Target, an Hpt domain-containing protein from Burkholderia: MPRNISTLRPVPSDGRAQQVTDVVDAFRRLRGSVMRFIRVFSAATDDTLSALSLRDLLARLARDARAARFTRLSDLERAIGLARGLERTRDDVFSDAFSNDPAAMRDAVAALERVDVLLVGLCVEHVIERHTPASHPESAALC

Starting antibody Fv, with heavy (HC) and light (LC) chains each numbered sequentially: VH: QITLKESGPTLVKPTQTLTLTCTFSGFSLTENYSGVSWIRQPPGKALEWLASIFYDGVTQYNPSLKSRLTVTKDTSKNQVVLTMTNMDPVDTATYYCARVRGGSFDYWGQGTLVTVSS VL: DIQMTQSPSSLSTSVGDRVTITCRASQDIRNRLAWYQQKPGKAPKLLIYDASSLQSGVASRFSGSGSGTDFTFTISSLQPEDVATYFCQQYYKPPATFGQGTKLEIK

Folding the sequences together gives this model.
């Protein structure tokens, strides 16, 4: 009997590979936003920060914001707490829970992006307060 | 098996506060990164996203309406509550709750028409 | 805010025809676009997510394509039950925003 493709197991979807890439990219963007926020408070180099885990970057951000007496410290600490809850998401994409829910990776990306929006918003507000009001668009680029 | 249903008043007067409750079944906000959103549609017009609340307690609000909106959840009752203050006739719309997954809305309630009129 | 512009605003065509609706975003939204069908007096129904992925339980005559700023929704062979208004929605950046809709009628 010649092989009939209709009787074989389905070929694995490349869609999962793109979904994993999307989670990794969202995680990288969040890390980038945290590093830029730290640089608003301190003269850290990119080489120094890029060696840190997200957990360590978030701890550094909290420390630097507290030392600088950041106006919205409680809001920042809440956003940091949410980001810490997402630290395992990069590893969790390989878990059975993600394999058993076809929308789980989309949800993970959305969760990472929501926290990124919170952190960037706090950063932009701080930078605007410390710079002239007329330079708002250039101030957003620092975050 | 996933269902959502909006409940609350269908007629409010200008300046009053609208409170709508979304009751859902077939999923829980304590699991799976999901959320519930409120979306409205004025008669004959585009859909407008109002607010979302997620499994982890994060809320998001449409910036144009943020000062007027509050969204809360009661996970034990599978309920989400929208409060919208200072209602105006331009707020007349059908109000929907929907499950949000990955940013899109995969299950919707039937909607409730809220009329704001003297 | 990211503006979503649909065209055409209305379309009248025959059963069996191919239908094409476009949606343009005011900035790059990658593939973060959904398409919805809404029949009169009913809630929207999700058809397509992530620009081209078919929602479970949705007929295969519906499809989507595009990325970045330009997106296309297609019905390969129009059926009588497809009379509705169709909307795009972006979810790349809050606030989530919708197109104005395309009303599809049968001649």
């Amino acid at each position: 009997m010649p092989r009939n493709i209709s009787t074989l197991r389905p070929v694995p979807s490349d869609g999962r590979a793109q979904q994993v890439t999307d989670v990794v990219d969202a995680f990288r963007r969040l890390r980038g936003s945290v590093m830029r926020f730290i640089r608003v408070f301190s003269a850290a180099t990119d080489d120094t920060l890029s060696a840190l885990s997200l957990r360590d970057l978030l701890a550094r951000l909290a420390r630097d914001a507290r030392a600088a007496r950041f106006t919205r410290l409680s809001d920042l600490e809440r956003a940091i707490g949410l980001a810490r809850g997402l630290e395992r998401t990069r590893d969790d994409v390989f878990s059975d829970a993600f394999s058993n829910d076809p929308a789980a990776m989309r949800d993970a990306v959305a969760a990472l992006e929501r926290v990124d929006v919170l952190l960037v918003g706090l950063c932009v507000e701080h930078v605007i307060e410390r710079h002239t009001p007329a330079s708002h668009p250039e101030s957003a680029a620092l975050c | 098996q996933i269902t959502l249903k909006e409940s609350g008043p269908t007629l409010v007067k200008p300046t009053q506060t609208l409170t709508l409750t979304c009751t859902f079944s077939g999923f829980s906000l304590t699991e799976n990164y999901s959320g519930v959103s409120w979306i409205r549609q004025p008669p004959g017009k585009a859909l407008e996203w109002l607010a979302s609340i997620f499994y982890d307690g994060v809320t998001q609000y449409n910036p144009s309406l943020k000062s007027r909106l509050t969204v809360t959840k009661d996970t034990s009752k599978n309920q989400v509550v929208l409060t919208m203050t200072n209602m105006d006739p331009v707020d007349t719309a059908t109000y929907y709750c929907a499950r949000v997954r990955g940013g899109s809305f995969d299950y919707w309630g039937q909607g409730t028409l809220v009329t704001v009129s003297s | 805010d990211i503006q979503m512009t649909q065209s055409p605003s209305s379309l009248s065509t025959s059963v069996g025809d191919r239908v094409t609706i476009t949606c343009r975003a005011s900035q790059d939204i990658r593939n973060r676009l959904a398409w919805y069908q809404q029949k009169p007096g009913k809630a929207p129904k999700l058809l397509i997510y992530d620009a081209s992925s078919l929602q479970s339980g949705v007929a295969s005559r519906f499809s989507g394509s595009g990325s970045g700023t330009d997106f296309t929704f297609t019905i390969s062979s129009l059926q009588p039950e497809d009379v509705a208004t169709y909307f795009c929605q972006q979810y790349y950046k809050p606030p989530a925003t919708f197109g104005q809709g395309t009303k599809l009628e049968i001649k």

All structures and binding outcomes here were computed, and none was measured in an assay.

## Round 1: LC Asp50

Changing LC aspartate 50 to tryptophan was predicted to make binding less tight than in the starting design. In CDR-L2, Asp50 had formed a salt bridge with target Arg106, whereas the tryptophan could not be placed reliably. Trading a small acid for a bulky neutral ring probably cost that charge pairing. Aspartate was kept.

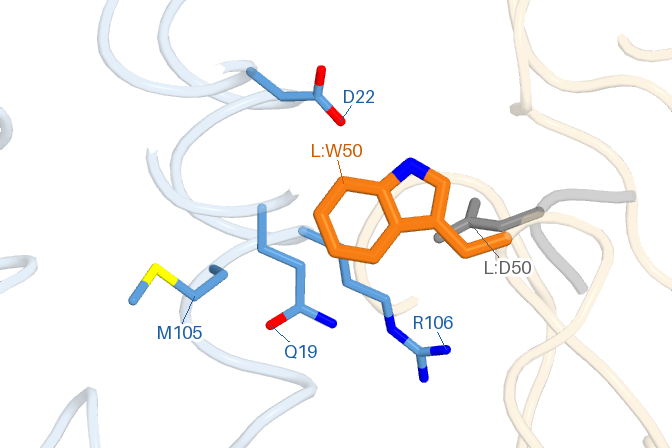
LC aspartate 50 (gray) to tryptophan (orange), with target Gln19, Asp22, Met105 and Arg106 in blue. Dashes in these pictures mark polar contacts in a single prediction; a bond that most other predictions lack is treated as absent in the text.

## Round 2: HC Phe54

With HC phenylalanine 54 changed to tryptophan, the modelled interaction was disfavoured relative to the starting design. Phe54, in CDR-H2, had rested against target Arg114, and the variant's pose was uncertain. Both rings can pack against arginine, so the larger one may have fitted the space poorly. The change was dropped.

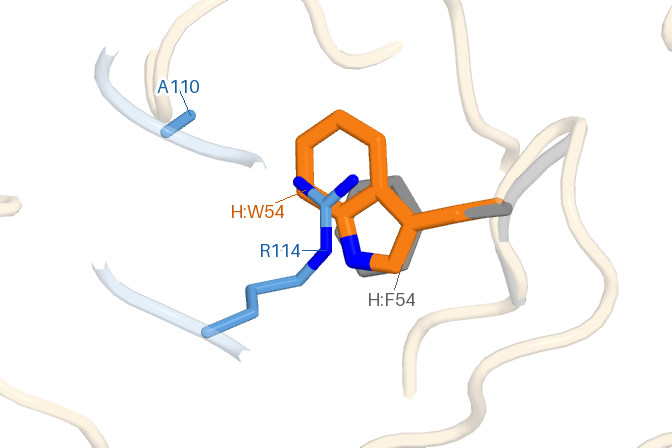
HC phenylalanine 54 to tryptophan, overlaid on the earlier pose, with target Ala110 and Arg114.

## Round 3: HC Phe54 and Ser104

Following the changes of HC phenylalanine 54 to glutamate and HC serine 104 to tryptophan, the complex showed poorer predicted binding than the start. Phe54 had packed against target Arg114, and Ser104 in CDR-H3 had hydrogen-bonded to target Arg106. Neither replacement had a dependable position. Glutamate could in principle pair with arginine, but it lacks the ring's flat surface, and tryptophan is far bulkier than serine. Either could have been responsible, and neither was kept.

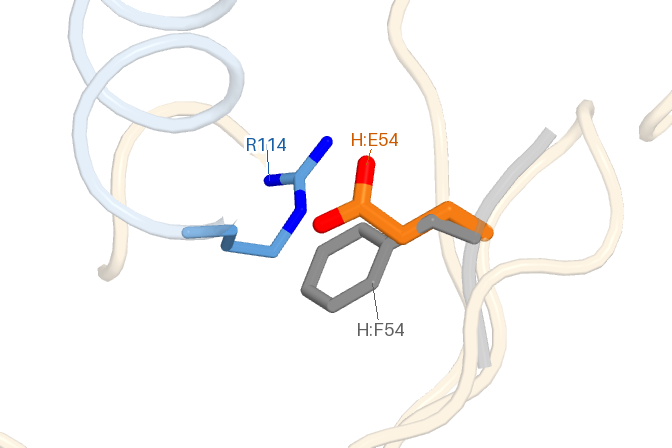
HC phenylalanine 54 to glutamate, overlaid on the earlier pose, with target Arg114.

## Round 4: HC Arg101 and LC Pro94

The variant combining HC arginine 101 to lysine with LC proline 94 to threonine underperformed the starting design in computed binding. Arg101, in CDR-H3, had formed salt bridges with target Asp101 and Asp107, packed against Ala103 and Asp107, and made a backbone hydrogen bond to Arg106. Pro94, in CDR-L3, had only grazed target Val117.

No clear pose emerged. Lysine keeps the charge but may not reproduce arginine's spread of hydrogen bonds, while losing proline may loosen a loop. These effects could not be separated, and both changes were discarded.

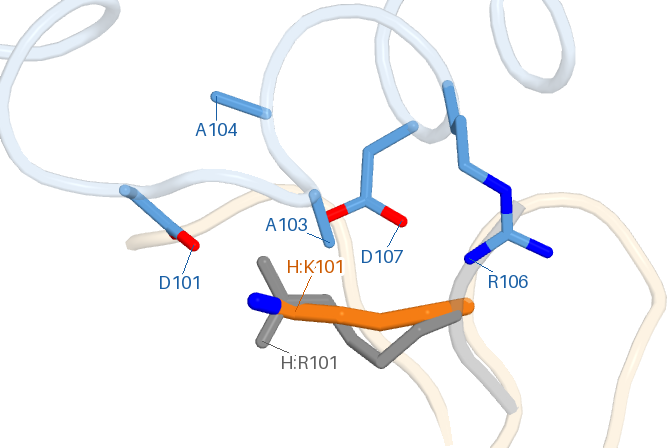
HC arginine 101 to lysine, overlaid on the earlier pose, with target Asp101, Ala103, Arg106 and Asp107.

## Round 5: HC Gly102

Here, changing HC glycine 102 to phenylalanine lowered predicted binding, leaving the start as the best design so far. This CDR-H3 glycine had made a backbone hydrogen bond to target Asp107. The variant's geometry was unresolved, but such a close backbone approach probably left little room for a ring.

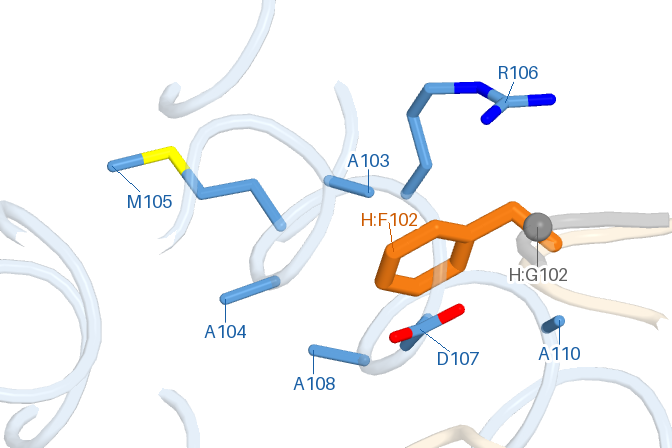
HC glycine 102 to phenylalanine, overlaid on the earlier pose, with target Ala103, Arg106, Asp107 and Ala110.

## Round 6: HC Tyr33

The HC tyrosine 33 to phenylalanine variant was expected to bind more tightly than the starting design. In CDR-H1, Tyr33 had packed against target Phe98 and Asp107. Phe33 kept those contacts and added Leu86 and Ala111, suggesting that without its hydroxyl the ring settled better into a largely nonpolar patch.

Nearby, HC Asp56 gained contact with target Leu82, while HC Val58 switched from Leu82 to target Arg114. This variant became the best design so far.

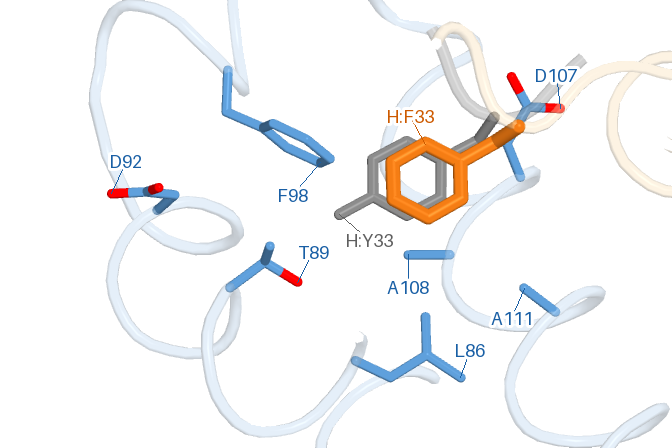
HC tyrosine 33 to phenylalanine, with target Leu86, Phe98, Asp107 and Ala111.

## Round 7: HC Gly102

With HC glycine 102 changed to leucine, the predicted interaction was strongly disfavoured compared with the best design so far. Glycine's backbone had still bonded to target Asp107, but the leucine variant gave no trustworthy arrangement. As with phenylalanine at this position, crowding was a plausible cause. Glycine stayed.

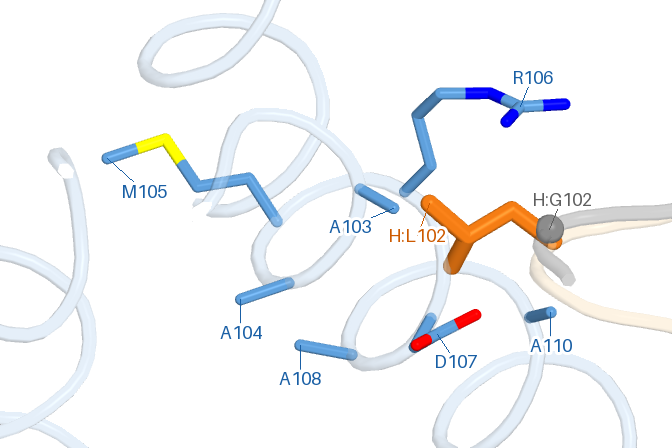
HC glycine 102 to leucine, overlaid on the earlier pose, with target Ala103, Arg106, Asp107 and Ala110.

## Round 8: HC Arg101

After HC arginine 101 was changed to glycine, modelled binding was severely impaired relative to the best design so far. Arginine had paired with target Asp101 and Asp107 and made a backbone hydrogen bond to Arg106. Although the new pose was uncertain, glycine has no charge to offer that acidic patch and may also have made the loop more flexible. Arginine was retained.

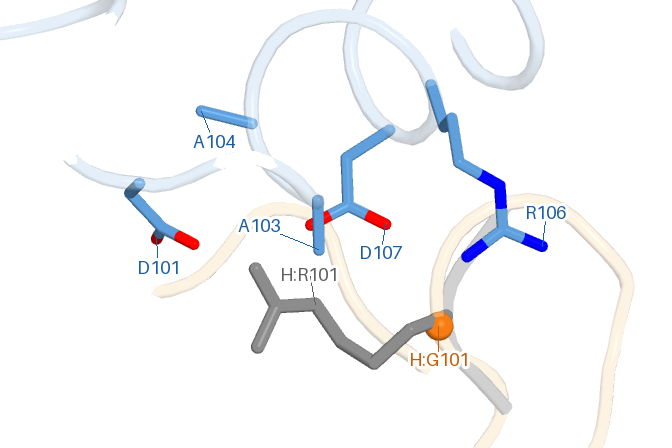
HC arginine 101 to glycine, overlaid on the earlier pose, with target Asp101, Ala103, Arg106 and Asp107.

## Round 9: HC Gly102

The HC glycine 102 to aspartate variant fell far short of the best design so far in predicted binding and was set aside. Where glycine had hydrogen-bonded to target Asp107, aspartate could not be positioned with confidence. Repulsion between the acids may have contributed, but neutral phenylalanine and leucine had also fared poorly. Lack of space, or a backbone shape suited to glycine, would explain all of these results.

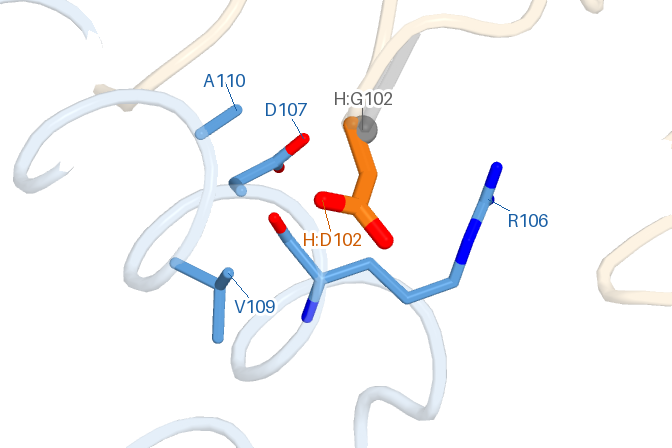
HC glycine 102 to aspartate, overlaid on the earlier pose, with target Arg106, Asp107, Val109 and Ala110.

## Round 10: LC Tyr49 and Asp50

Changing LC tyrosine 49 to glutamate and LC aspartate 50 to isoleucine sharply lowered computed binding against the best design so far. Both original residues had engaged target Arg106, the framework Tyr49 by packing and Asp50 by a salt bridge. The new contacts could not be established. An acid one position over apparently did not compensate for what was removed, though neither change could be blamed alone. Both were dropped.

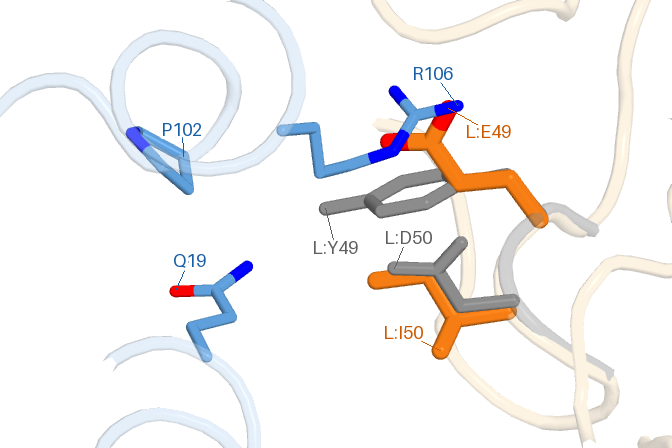
LC tyrosine 49 to glutamate and aspartate 50 to isoleucine, overlaid on the earlier pose, with target Gln19, Pro102 and Arg106.

## Round 11: HC Phe33

The HC phenylalanine 33 to asparagine variant was predicted to bind much less tightly than the best design so far. The ring had lain against target Leu86, Phe98, Asp107 and Ala111, while asparagine had no well-defined placement. A small polar amide was probably a poor substitute on this mostly hydrophobic surface, and Phe33 remained.

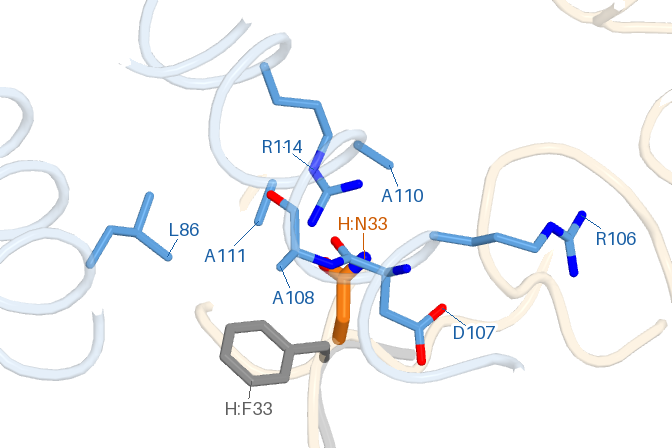
HC phenylalanine 33 to asparagine, overlaid on the earlier pose, with target Leu86, Asp107, Ala108 and Ala111.

## Round 12: HC Gly57

With HC glycine 57 changed to aspartate, the modelled interaction was essentially unaffected. This CDR-H2 position only brushed target Arg78 before and after, so placing an acid near the arginine yielded no salt bridge. The best design so far kept its glycine.

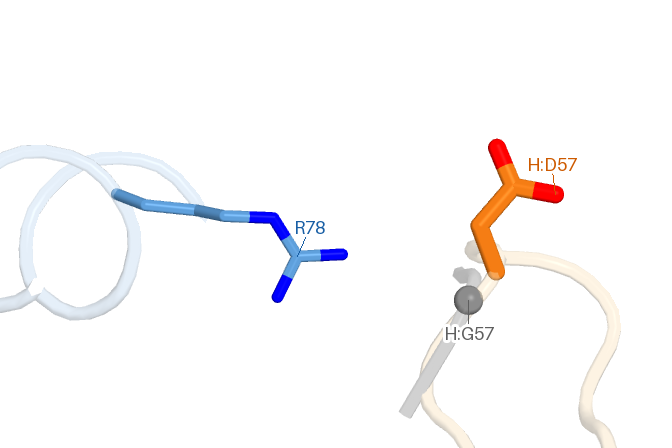
HC glycine 57 to aspartate, with target Arg78.

## Round 13: HC Val58 and LC Arg32

Following the changes of HC valine 58 to isoleucine and LC arginine 32 to tryptophan, predicted binding improved greatly over the best design so far. In CDR-H2, Val58 had packed against target Arg114, and the larger isoleucine also reached Leu82 and Leu118. In CDR-L1, Arg32's salt bridge with target Glu113 gave way to Trp32 packing against target Arg106. Better hydrophobic filling and an aromatic face beside arginine were both plausible benefits, but neither was tested alone.

Elsewhere, HC Asp56 gained a salt bridge with target Arg114, HC Gly102 a backbone hydrogen bond to target Arg106, and LC Arg30 packing against target Gln18. HC Arg101 lost its backbone bond to target Arg106, along with its packing and salt bridge with Asp107. Both changes were carried forward.

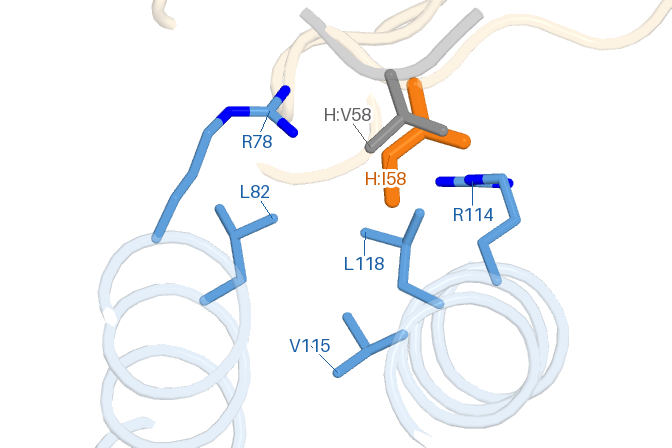
HC valine 58 to isoleucine, with target Leu82, Arg114, Val115 and Leu118.

## Round 14: HC Phe33

The HC phenylalanine 33 to tyrosine variant underperformed the best design so far by a wide margin in computed binding. Tyrosine kept contact with target Asp107, Ala108 and Ala111 but lost Leu86 and Phe98, and HC Asp56 no longer packed against target Leu82. This agreed with round 6 in suggesting that the nonpolar patch accommodated a hydroxyl poorly. Phenylalanine was kept.

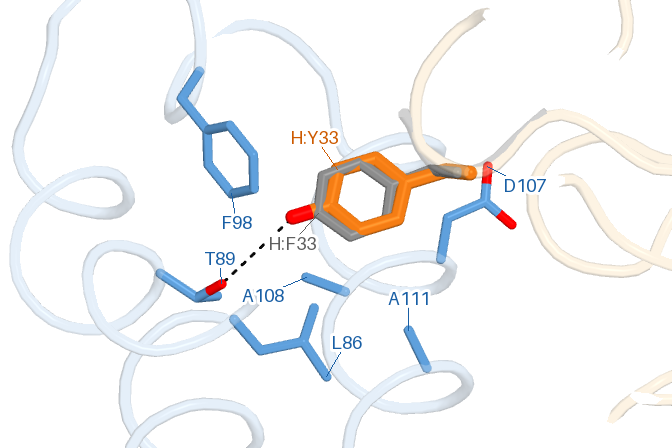
HC phenylalanine 33 to tyrosine, with target Leu86, Phe98, Asp107, Ala108 and Ala111.

## Round 15: HC Thr59

Here, changing HC threonine 59 to alanine raised predicted binding above that of the best design so far, and the change was adopted. Neither residue at this CDR-H2 position touched the target consistently, so the contacts did not explain the gain.

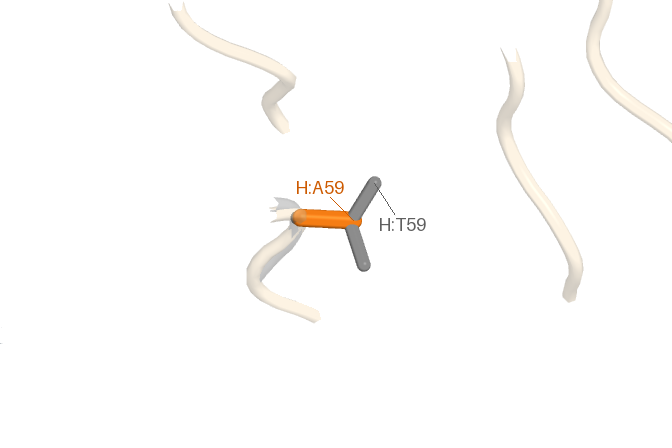
HC threonine 59 to alanine, with no target residue near enough to draw.

## The resulting design

The best design overall came from round 15 and was predicted to bind far better than the start. It carried HC tyrosine 33 to phenylalanine, HC valine 58 to isoleucine, HC threonine 59 to alanine and LC arginine 32 to tryptophan.

Its sequence: VH: QITLKESGPTLVKPTQTLTLTCTFSGFSLTENFSGVSWIRQPPGKALEWLASIFYDGIAQYNPSLKSRLTVTKDTSKNQVVLTMTNMDPVDTATYYCARVRGGSFDYWGQGTLVTVSS VL: DIQMTQSPSSLSTSVGDRVTITCRASQDIRNWLAWYQQKPGKAPKLLIYDASSLQSGVASRFSGSGSGTDFTFTISSLQPEDVATYFCQQYYKPPATFGQGTKLEIK

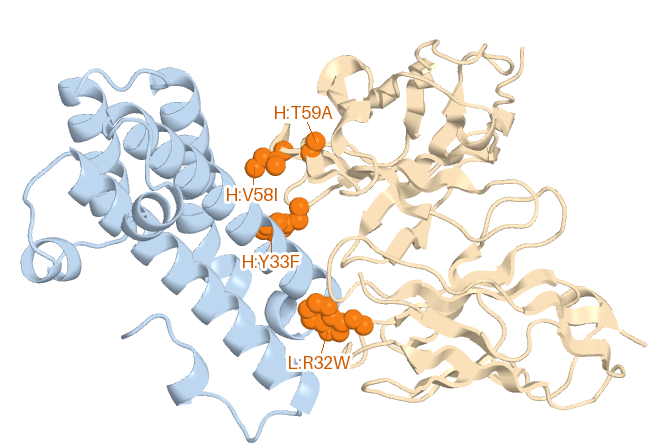
The whole final complex, with the target pale blue, the binder pale orange and side chains that differ from the start as orange spheres.

## What the predictions favoured

The predictions favoured nonpolar side chains against the target's helices. HC Phe33 covered target Leu86, Phe98, Asp107, Ala108 and Ala111, and was preferred to tyrosine and asparagine. HC Ile58 reached target Leu82 and Leu118, although its benefit was seen only together with LC Trp32. Alanine was preferred to threonine at HC 59, for no evident reason.

Target arginines were surrounded by aromatic rings and an acid. Arg114 met HC Phe54 and Asp56, with further packing from HC Ile58 and Gln60, while Arg106 met LC Trp32, Tyr91 and Asp50. Target acids were matched by arginine, with HC Arg101 pairing with target Asp101 and LC Arg30 with target Asp22. Glycine was favoured at HC 102, where its backbone bonded to target Arg106 and Asp107.

The models argued against adding a side chain at HC 102, removing the one at HC 101, putting a polar group at HC 33, or placing tryptophan at HC 54 or LC 50.